# Mutating a nanobody against ribonuclease VapC

The target is ribonuclease VapC from Verrucomicrobiota.

Target sequence: MILDTCALLWLPSGDPRLTPQARERLAAERTVSFCAISAFEIALKVRDRKLELPLPPARWVRAMVDHYGLTEIPLDAELCAAAAALPPYHRDPADRFIIAAAQRLRLPVVTVDQRFAAYGVELVH

Starting nanobody, numbered sequentially rather than by an antibody scheme: QVQLQESGGGLVQAGGSLRLSCAASGSKQVFAFMGWYRQAPGKQREFVAISFGSRTYYAGSVKGRFTISRDNAKNTVYLQMNSLEPEDTAVYYCNVWRGDKVYWGQGTQVTVSA

Modelled complex:
Amino acid sequence: MILDTCALLWLPSGDPRLTPQARERLAAERTVSFCAISAFEIALKVRDRKLELPLPPARWVRAMVDHYGLTEIPLDAELCAAAAALPPYHRDPADRFIIAAAQRLRLPVVTVDQRFAAYGVELVH
Amino acid sequence: QVQLQESGGGLVQAGGSLRLSCAASGSKQVFAFMGWYRQAPGKQREFVAISFGSRTYYAGSVKGRFTISRDNAKNTVYLQMNSLEPEDTAVYYCNVWRGDKVYWGQGTQVTVSA
């Protein structure tokens, strides 16, 4: 199961936009992952003052990995090329990396963004 | 509204100890991240320690001397500061994080004399 950027942020805060059903399914999973592009997106939001974190972005992500036992999905050249080649149903570059990772690994995505479904990705919300 | 009340600061001789406390009010939820930063005169605010669930993280400069702990029933975070040195002199701020914003206390002064 792959967290999108919003789900990653909602996980420690108790935000109800990550529903009790989604939290229950996450707790039952052996492996919960996030795409490395989410760290970039978070760092940009902090730089642009659209998000405040209690730690610098890289350290915050490390704390999340350590606490929840998350698996980081790295960006490699093949994943980047696949993200670029996706049909233009969803144009957000960061979300395209997450979609491409979910397709490659055949994993559902924890997201409230229904546009992910257009790529044949199972949604958890 | 989340409000933070720090206490426990003061003047201490080098080698001494202080225990800081910070009580969070205005919310019944337990905060996942509670922590401490400090700001010395003429310097940027710097990370000291943070508590996240059962895990604790420290700045290298305080590791082994400072201990962060929390009491979730009181919504309170503590900083036990041992082996204090003059370079630990700063205003100490507690914080909590609530998904998109960090809430800061007003700070408590710690002064370590040689």

All structures and binding outcomes here are computed predictions, not measurements.

## Step 1: Tyr57Trp/Val102Asn

The binder's Tyr57, in CDR2, rests on target Ala63. Val102, in CDR3, lies against target Glu52 and Leu53, its backbone hydrogen-bonded to Glu52.

The pair is predicted to be harmless but no improvement, so the start remains the running best. Trp57 still meets Ala63, while Asn102 keeps the Glu52 bond and trades packing for a hydrogen bond to the Leu53 backbone. Gains and losses may roughly cancel.

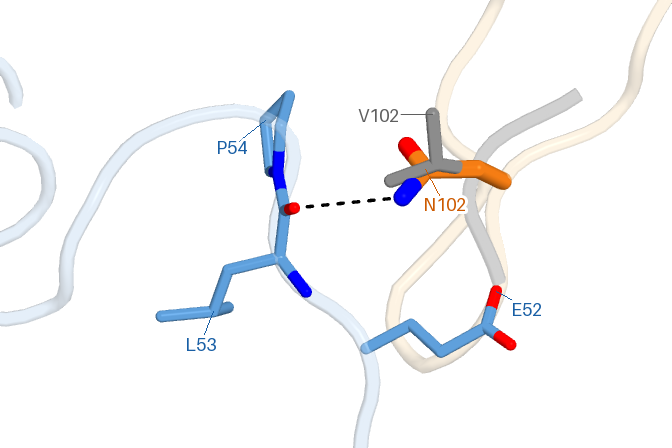
Val102Asn beside target Glu52, Leu53 and Pro54, with the old side chain gray, the new one orange and target residues blue. Dashes in these pictures mark polar contacts in a single prediction; some don't hold up in repeat predictions, and the text doesn't count them.

## Step 2: Tyr58Met

Tyr58, in CDR2, only grazes target Arg59.

The modelled interaction is essentially unchanged, and the mutation is not kept. Met58 makes no lasting contact with the target, which suggests that this position contributes little to the interface.

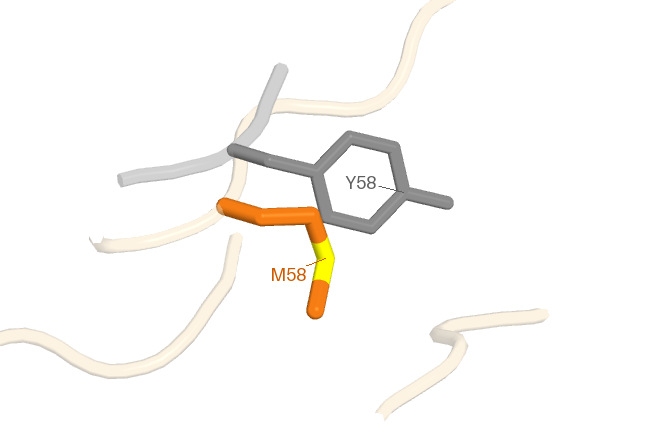
Tyr58Met, with no target residue near enough to be drawn.

## Step 3: Trp97Tyr/Gly99His

In CDR3, Trp97 sits among target Leu9, Pro12, Leu53, Pro54 and Trp60 and hydrogen-bonds to the Glu52 backbone. Gly99 brushes target Ser13 and Leu51.

The modelled interaction gets far weaker, and the pair is dropped. No reliable bound arrangement emerges. Tyrosine may be unable to cover the hydrophobic patch as the larger indole does, or histidine may crowd the loop.

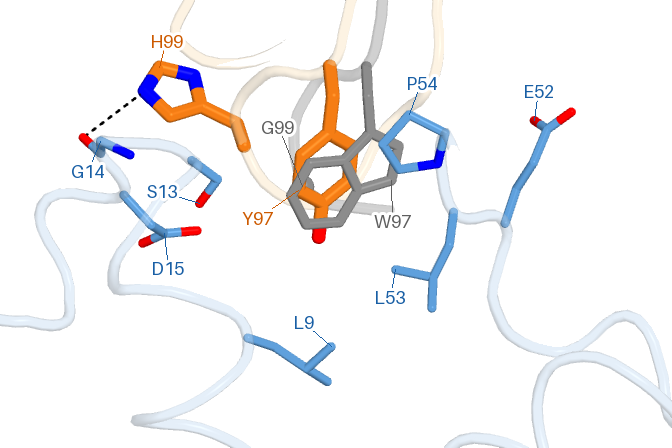
Trp97Tyr/Gly99His near target Leu9, Ser13, Glu52, Leu53 and Pro54.

## Step 4: Tyr57Phe/Val102Tyr

The binder's Tyr57 touches target Ala63, and its Val102 lies along target Glu52 and Leu53.

This combination is predicted to be very harmful and is discarded. Phe57 shifts to target Leu55 and Arg59. Tyr102 touches Glu52 and Pro54 but lacks the backbone hydrogen bond to Glu52, and framework Tyr37 loses its bond to the Pro54 backbone. A bulky ring at 102 could be prying this segment away, though the two mutations cannot be separated.

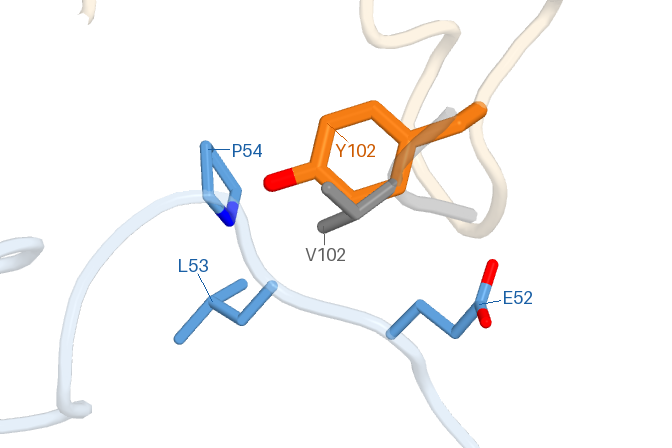
Val102Tyr against target Glu52, Leu53 and Pro54.

## Step 5: Phe52Leu

The binder's Phe52, in CDR2, contacts target Pro12 and the helical residues Ala63, Met64, His67 and Tyr68.

The modelled interaction gets stronger, and Leu52 enters the running best. Leucine keeps only the Ala63 and His67 contacts, but its backbone now hydrogen-bonds to His67, and binder Phe33 reaches Met64. The smaller hydrophobic side chain probably lets the surrounding residues settle better against the helix.

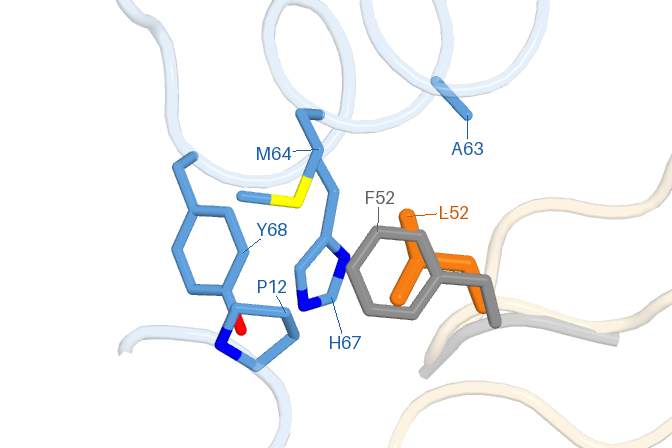
Phe52Leu with target Pro12, Ala63, Met64, His67 and Tyr68.

## Step 6: Gln29Phe/Asp100Leu

Gln29, in CDR1, skims target Ser13 and Gly14. Asp100, in CDR3, shares a backbone-to-backbone hydrogen bond with target Glu52.

Together the mutations are predicted to be harmful, and neither is kept. Phe29 lies on Ser13 and Gly14, while Leu100 meets target Leu9, Trp10 and Leu51. The backbone bond from position 100 is gone, as is binder Phe33's contact with Met64. The added hydrophobic packing apparently fails to repay those losses.

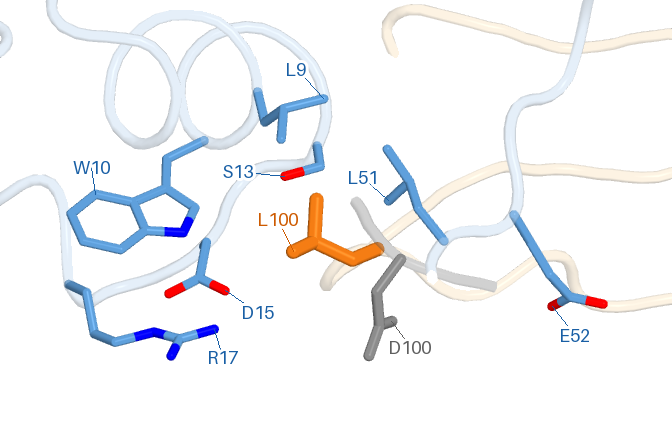
Asp100Leu near target Leu9, Trp10, Arg17, Leu51 and Glu52.

## Step 7: Asp100Leu

Asp100, the backbone partner of target Glu52, now changes alone.

Again the modelled interaction gets weaker, so Asp100 stays. Leu100 makes the same hydrophobic contacts and loses the same backbone bond, showing that the setback does not require Phe29. Leucine may pull CDR3 out of line with Glu52 as it buries itself.

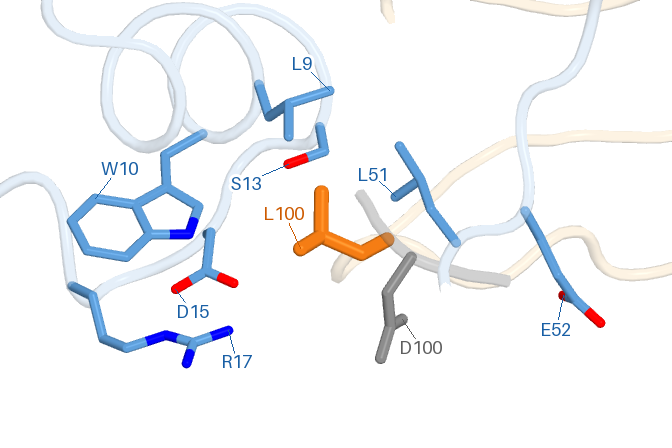
Asp100Leu among target Leu9, Trp10, Ser13, Leu51 and Glu52.

## Step 8: Tyr57Trp/Gly99Gln

In the running best, Tyr57 leans on target Ala63, and Gly99 has only glancing contact with target Leu9, Ser13 and Leu51.

The pair is predicted to be helpful, and both mutations are carried forward. Trp57 spans target Arg59 and Ala63, and Gln99 hydrogen-bonds to target Asp15, using a polar reach that glycine lacks. Trp57 also appeared in the neutral first step, which hints that Gln99 matters more, but neither is tested alone.

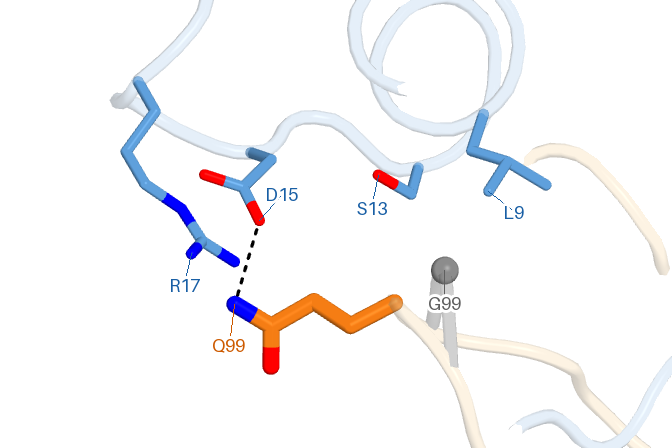
Gly99Gln with target Leu9, Ser13, Asp15 and Arg17.

## Step 9: Leu52Phe/Asp100Glu

Binder Leu52 touches target Ala63 and His67. Asp100 rests against target Leu51 and pairs with the Glu52 backbone.

The modelled interaction gets weaker, leaving the running best as it is. Phe52 regains target Pro12 and Met64, and Glu100 keeps aspartate's contacts while adding a hydrogen bond to target Trp10. These contacts do not explain the decline, although step 5 casts suspicion on the phenylalanine.

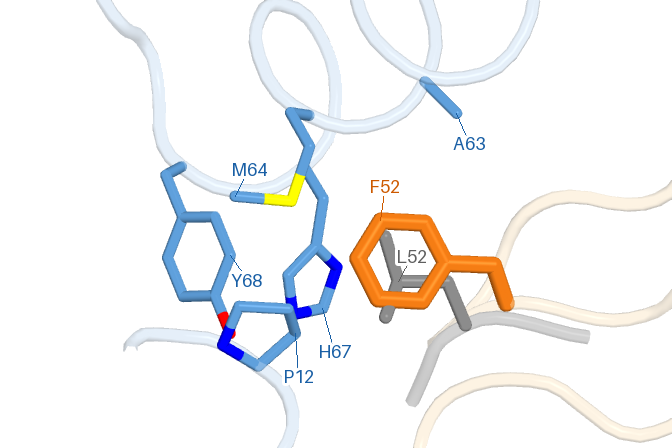
Leu52Phe beside target Pro12, Ala63, Met64, His67 and Tyr68.

## Step 10: Leu52His/Val102Thr

Two hydrophobic binder residues become more polar: Leu52, on target Ala63 and His67, and Val102, on target Glu52 and Leu53.

The change is predicted to be very harmful and is set aside. The nanobody cannot be placed on the target with confidence. Burying a polar ring at 52 may be costly, but threonine's share is unknown.

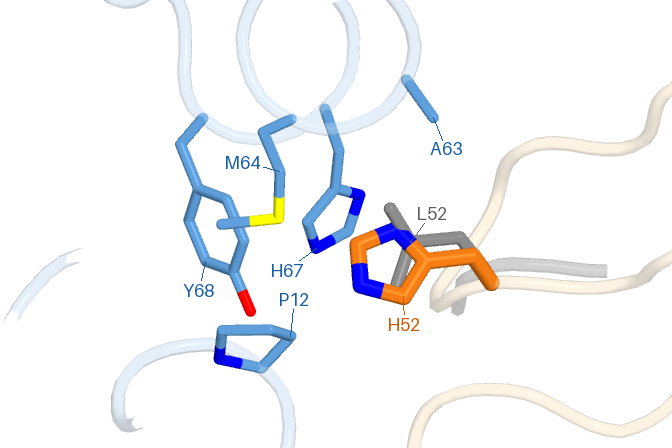
Leu52His near target Pro12, Ala63, Met64, His67 and Tyr68.

## Step 11: Leu52Ser/Arg98Tyr

Leu52 sits against target Ala63 and His67, whereas Arg98, in CDR3, has no consistent target partner.

With both replaced, the modelled interaction gets much weaker, and the running best stands. There is no dependable complex to inspect. Serine is plausibly too small and polar to replace leucine's packing, and Tyr98 could also disturb CDR3.

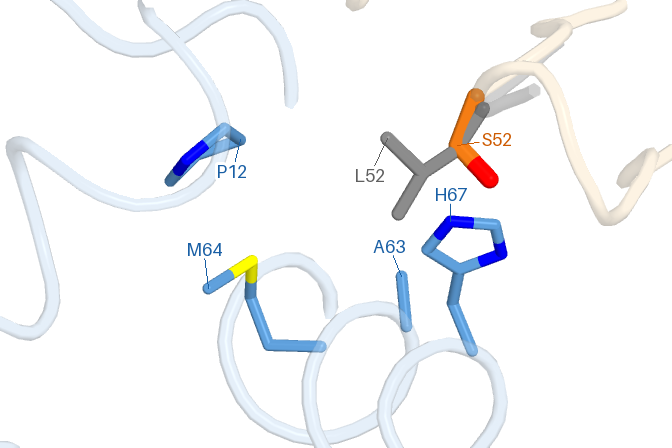
Leu52Ser, with the variant overlaid on the earlier design's pose, near target Pro12, Ala63, Met64 and His67.

## Step 12: Leu52Phe

Binder Leu52, in contact with target Ala63 and His67, returns to phenylalanine with no other change.

The reversal is predicted to be strongly harmful, so leucine stays. The ring again adds target Pro12, Met64 and Tyr68, but binder Trp97 loses target Leu9. As in step 5, the larger residue seems to touch more while seating the whole binder less well. The milder decline in step 9 suggests that Glu100 partly compensates there.

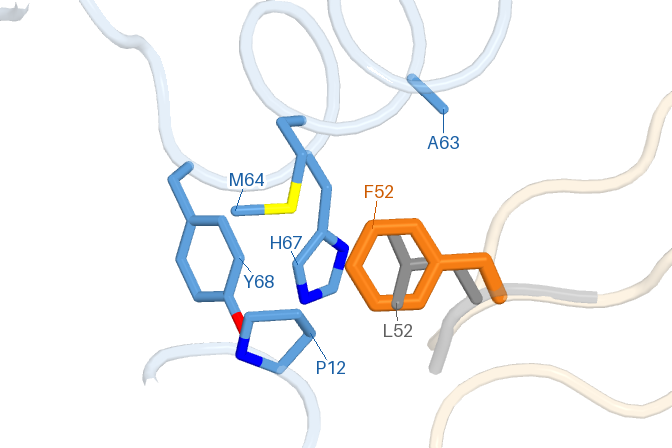
Leu52Phe among target Pro12, Ala63, Met64, His67 and Tyr68.

## Step 13: Phe33Asn/Val102Ile

Phe33, in CDR1, nestles among target Pro12, Pro54, Trp60 and Met64. Val102 borders target Glu52 and Leu53.

The modelled interaction gets far weaker, and both mutations are dropped. No convincing binding mode is found. Putting a small amide where an aromatic ring covered a hydrophobic patch seems a likelier cause than the conservative change at 102, though neither is isolated.

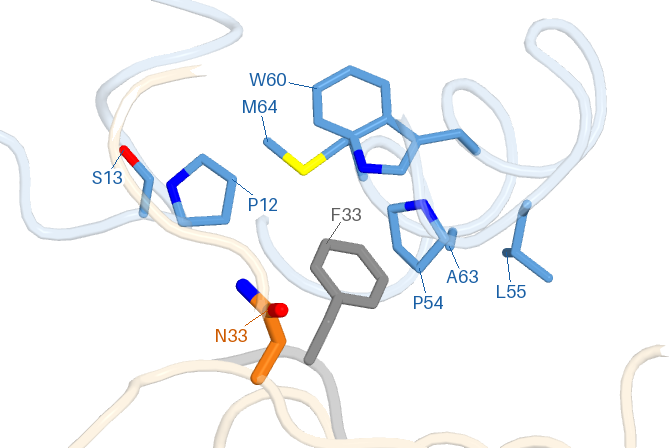
Phe33Asn facing target Pro12, Pro54, Trp60, Ala63 and Met64.

## Step 14: Phe31Asp/Arg55Asn

Phe31, in CDR1, makes no sustained target contact. Arg55, in CDR2, lies over target Asp66 and His67 and hydrogen-bonds to the Asp66 backbone.

These mutations are predicted to be helpful, and both join the running best. Asp31 hydrogen-bonds to target His67 and Tyr68 and pairs backbones with Ser13, while Asn55 also bonds to His67. Elsewhere, the backbone of binder Trp97 gains a bond to Ser13, and Asp100 forms a salt bridge with target Arg17, although binder Ala32 leaves Pro12 for Ser13 and Leu52 leaves Ala63. Short polar side chains appear to suit this polar end of the helix, with the credit belonging to the pair.

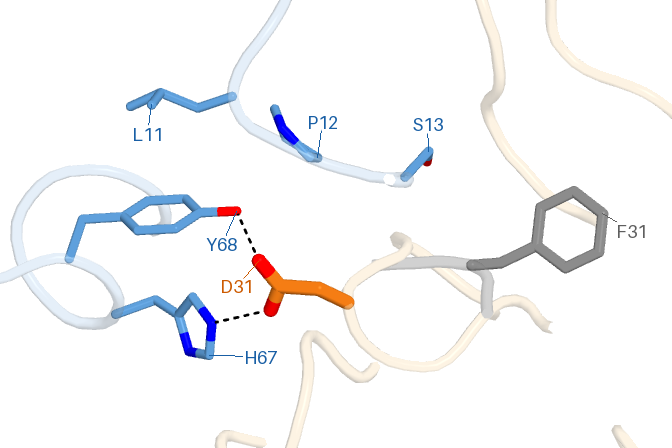
Phe31Asp, with the old binder overlaid on the new pose, near target Pro12, Ser13, His67 and Tyr68.

## Step 15: Phe33Trp/Gly53Arg

Binder Phe33 now contacts target Pro12, Pro54, Trp60, Ala63 and Met64. Gly53, in CDR2, just reaches target His67.

Enlarging both is predicted to be very harmful, and the running best is retained. The variant has no trustworthy placement. Tryptophan may overfill the space that phenylalanine occupies, or arginine may not fit where glycine allowed a tight turn.

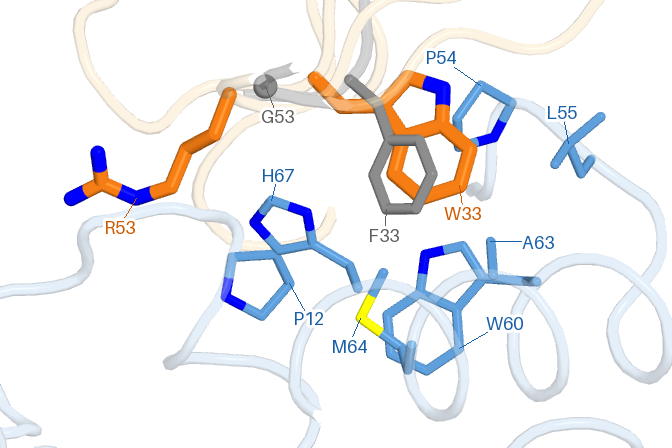
Phe33Trp/Gly53Arg with target Pro12, Pro54, Trp60, Met64 and His67.

## Step 16: Asp31Ser/Gly53Tyr

Binder Asp31 hydrogen-bonds to target Ser13, His67 and Tyr68, and Gly53 sits at the edge of His67.

The modelled interaction gets much weaker, and the pair is rejected. Once more the bound arrangement is uncertain. Serine may be too short to bridge His67 and Tyr68. This step and the previous one also both remove Gly53, so bulk there is another suspect.

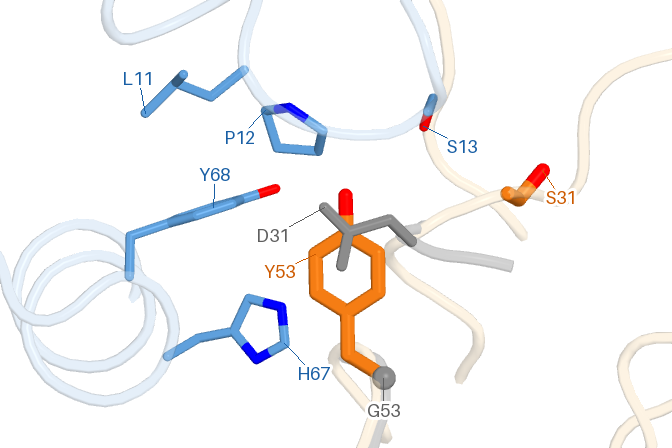
Asp31Ser/Gly53Tyr, with the variant overlaid on the earlier design's pose, near target Ser13, His67 and Tyr68.

## The final design

The best design overall comes from step 14 and carries Phe31Asp/Phe52Leu/Arg55Asn/Tyr57Trp/Gly99Gln. Its modelled interaction is far stronger than that of the start, and its interface is predicted with confidence.

Final sequence: QVQLQESGGGLVQAGGSLRLSCAASGSKQVDAFMGWYRQAPGKQREFVAISLGSNTWYAGSVKGRFTISRDNAKNTVYLQMNSLEPEDTAVYYCNVWRQDKVYWGQGTQVTVSA

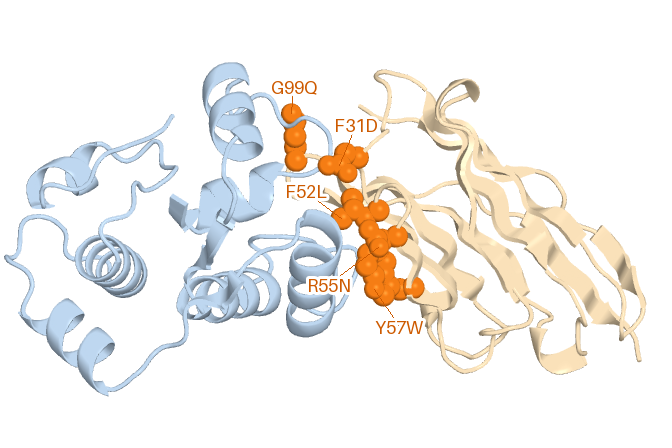
The whole final complex, with the target pale blue, the binder pale orange and side chains that differ from the start as orange spheres.

## What VapC wants from a binder

The predictions favor an aromatic core, with binder Phe33 and Trp97 covering the hydrophobic patch around target Pro12, Pro54 and Trp60. Binder Tyr37, Phe47 and Ile50 support it along target Pro54 and Leu55. In CDR3, an acidic Asp100 and a compact Val102 hold target Glu52 through backbone hydrogen bonds, with Asp100 also pairing with Arg17.

Near target His67 and Tyr68, the predictions favor a medium-sized hydrophobic leucine at binder position 52 and short hydrogen-bonding residues at 31 and 55. Trp57 and Gln99 are favored as a pair, though Gln99's bond to Asp15 is not among the final contacts.

The clearest things to avoid are phenylalanine at 52 and leucine at 100. Each is predicted to be harmful on its own despite touching more of the target. Polar residues at 52, a large ring at 102, bulk at 53 and the replacements tried for Asp31, Phe33 and Trp97 also look unfavorable, but that evidence comes only from paired mutations.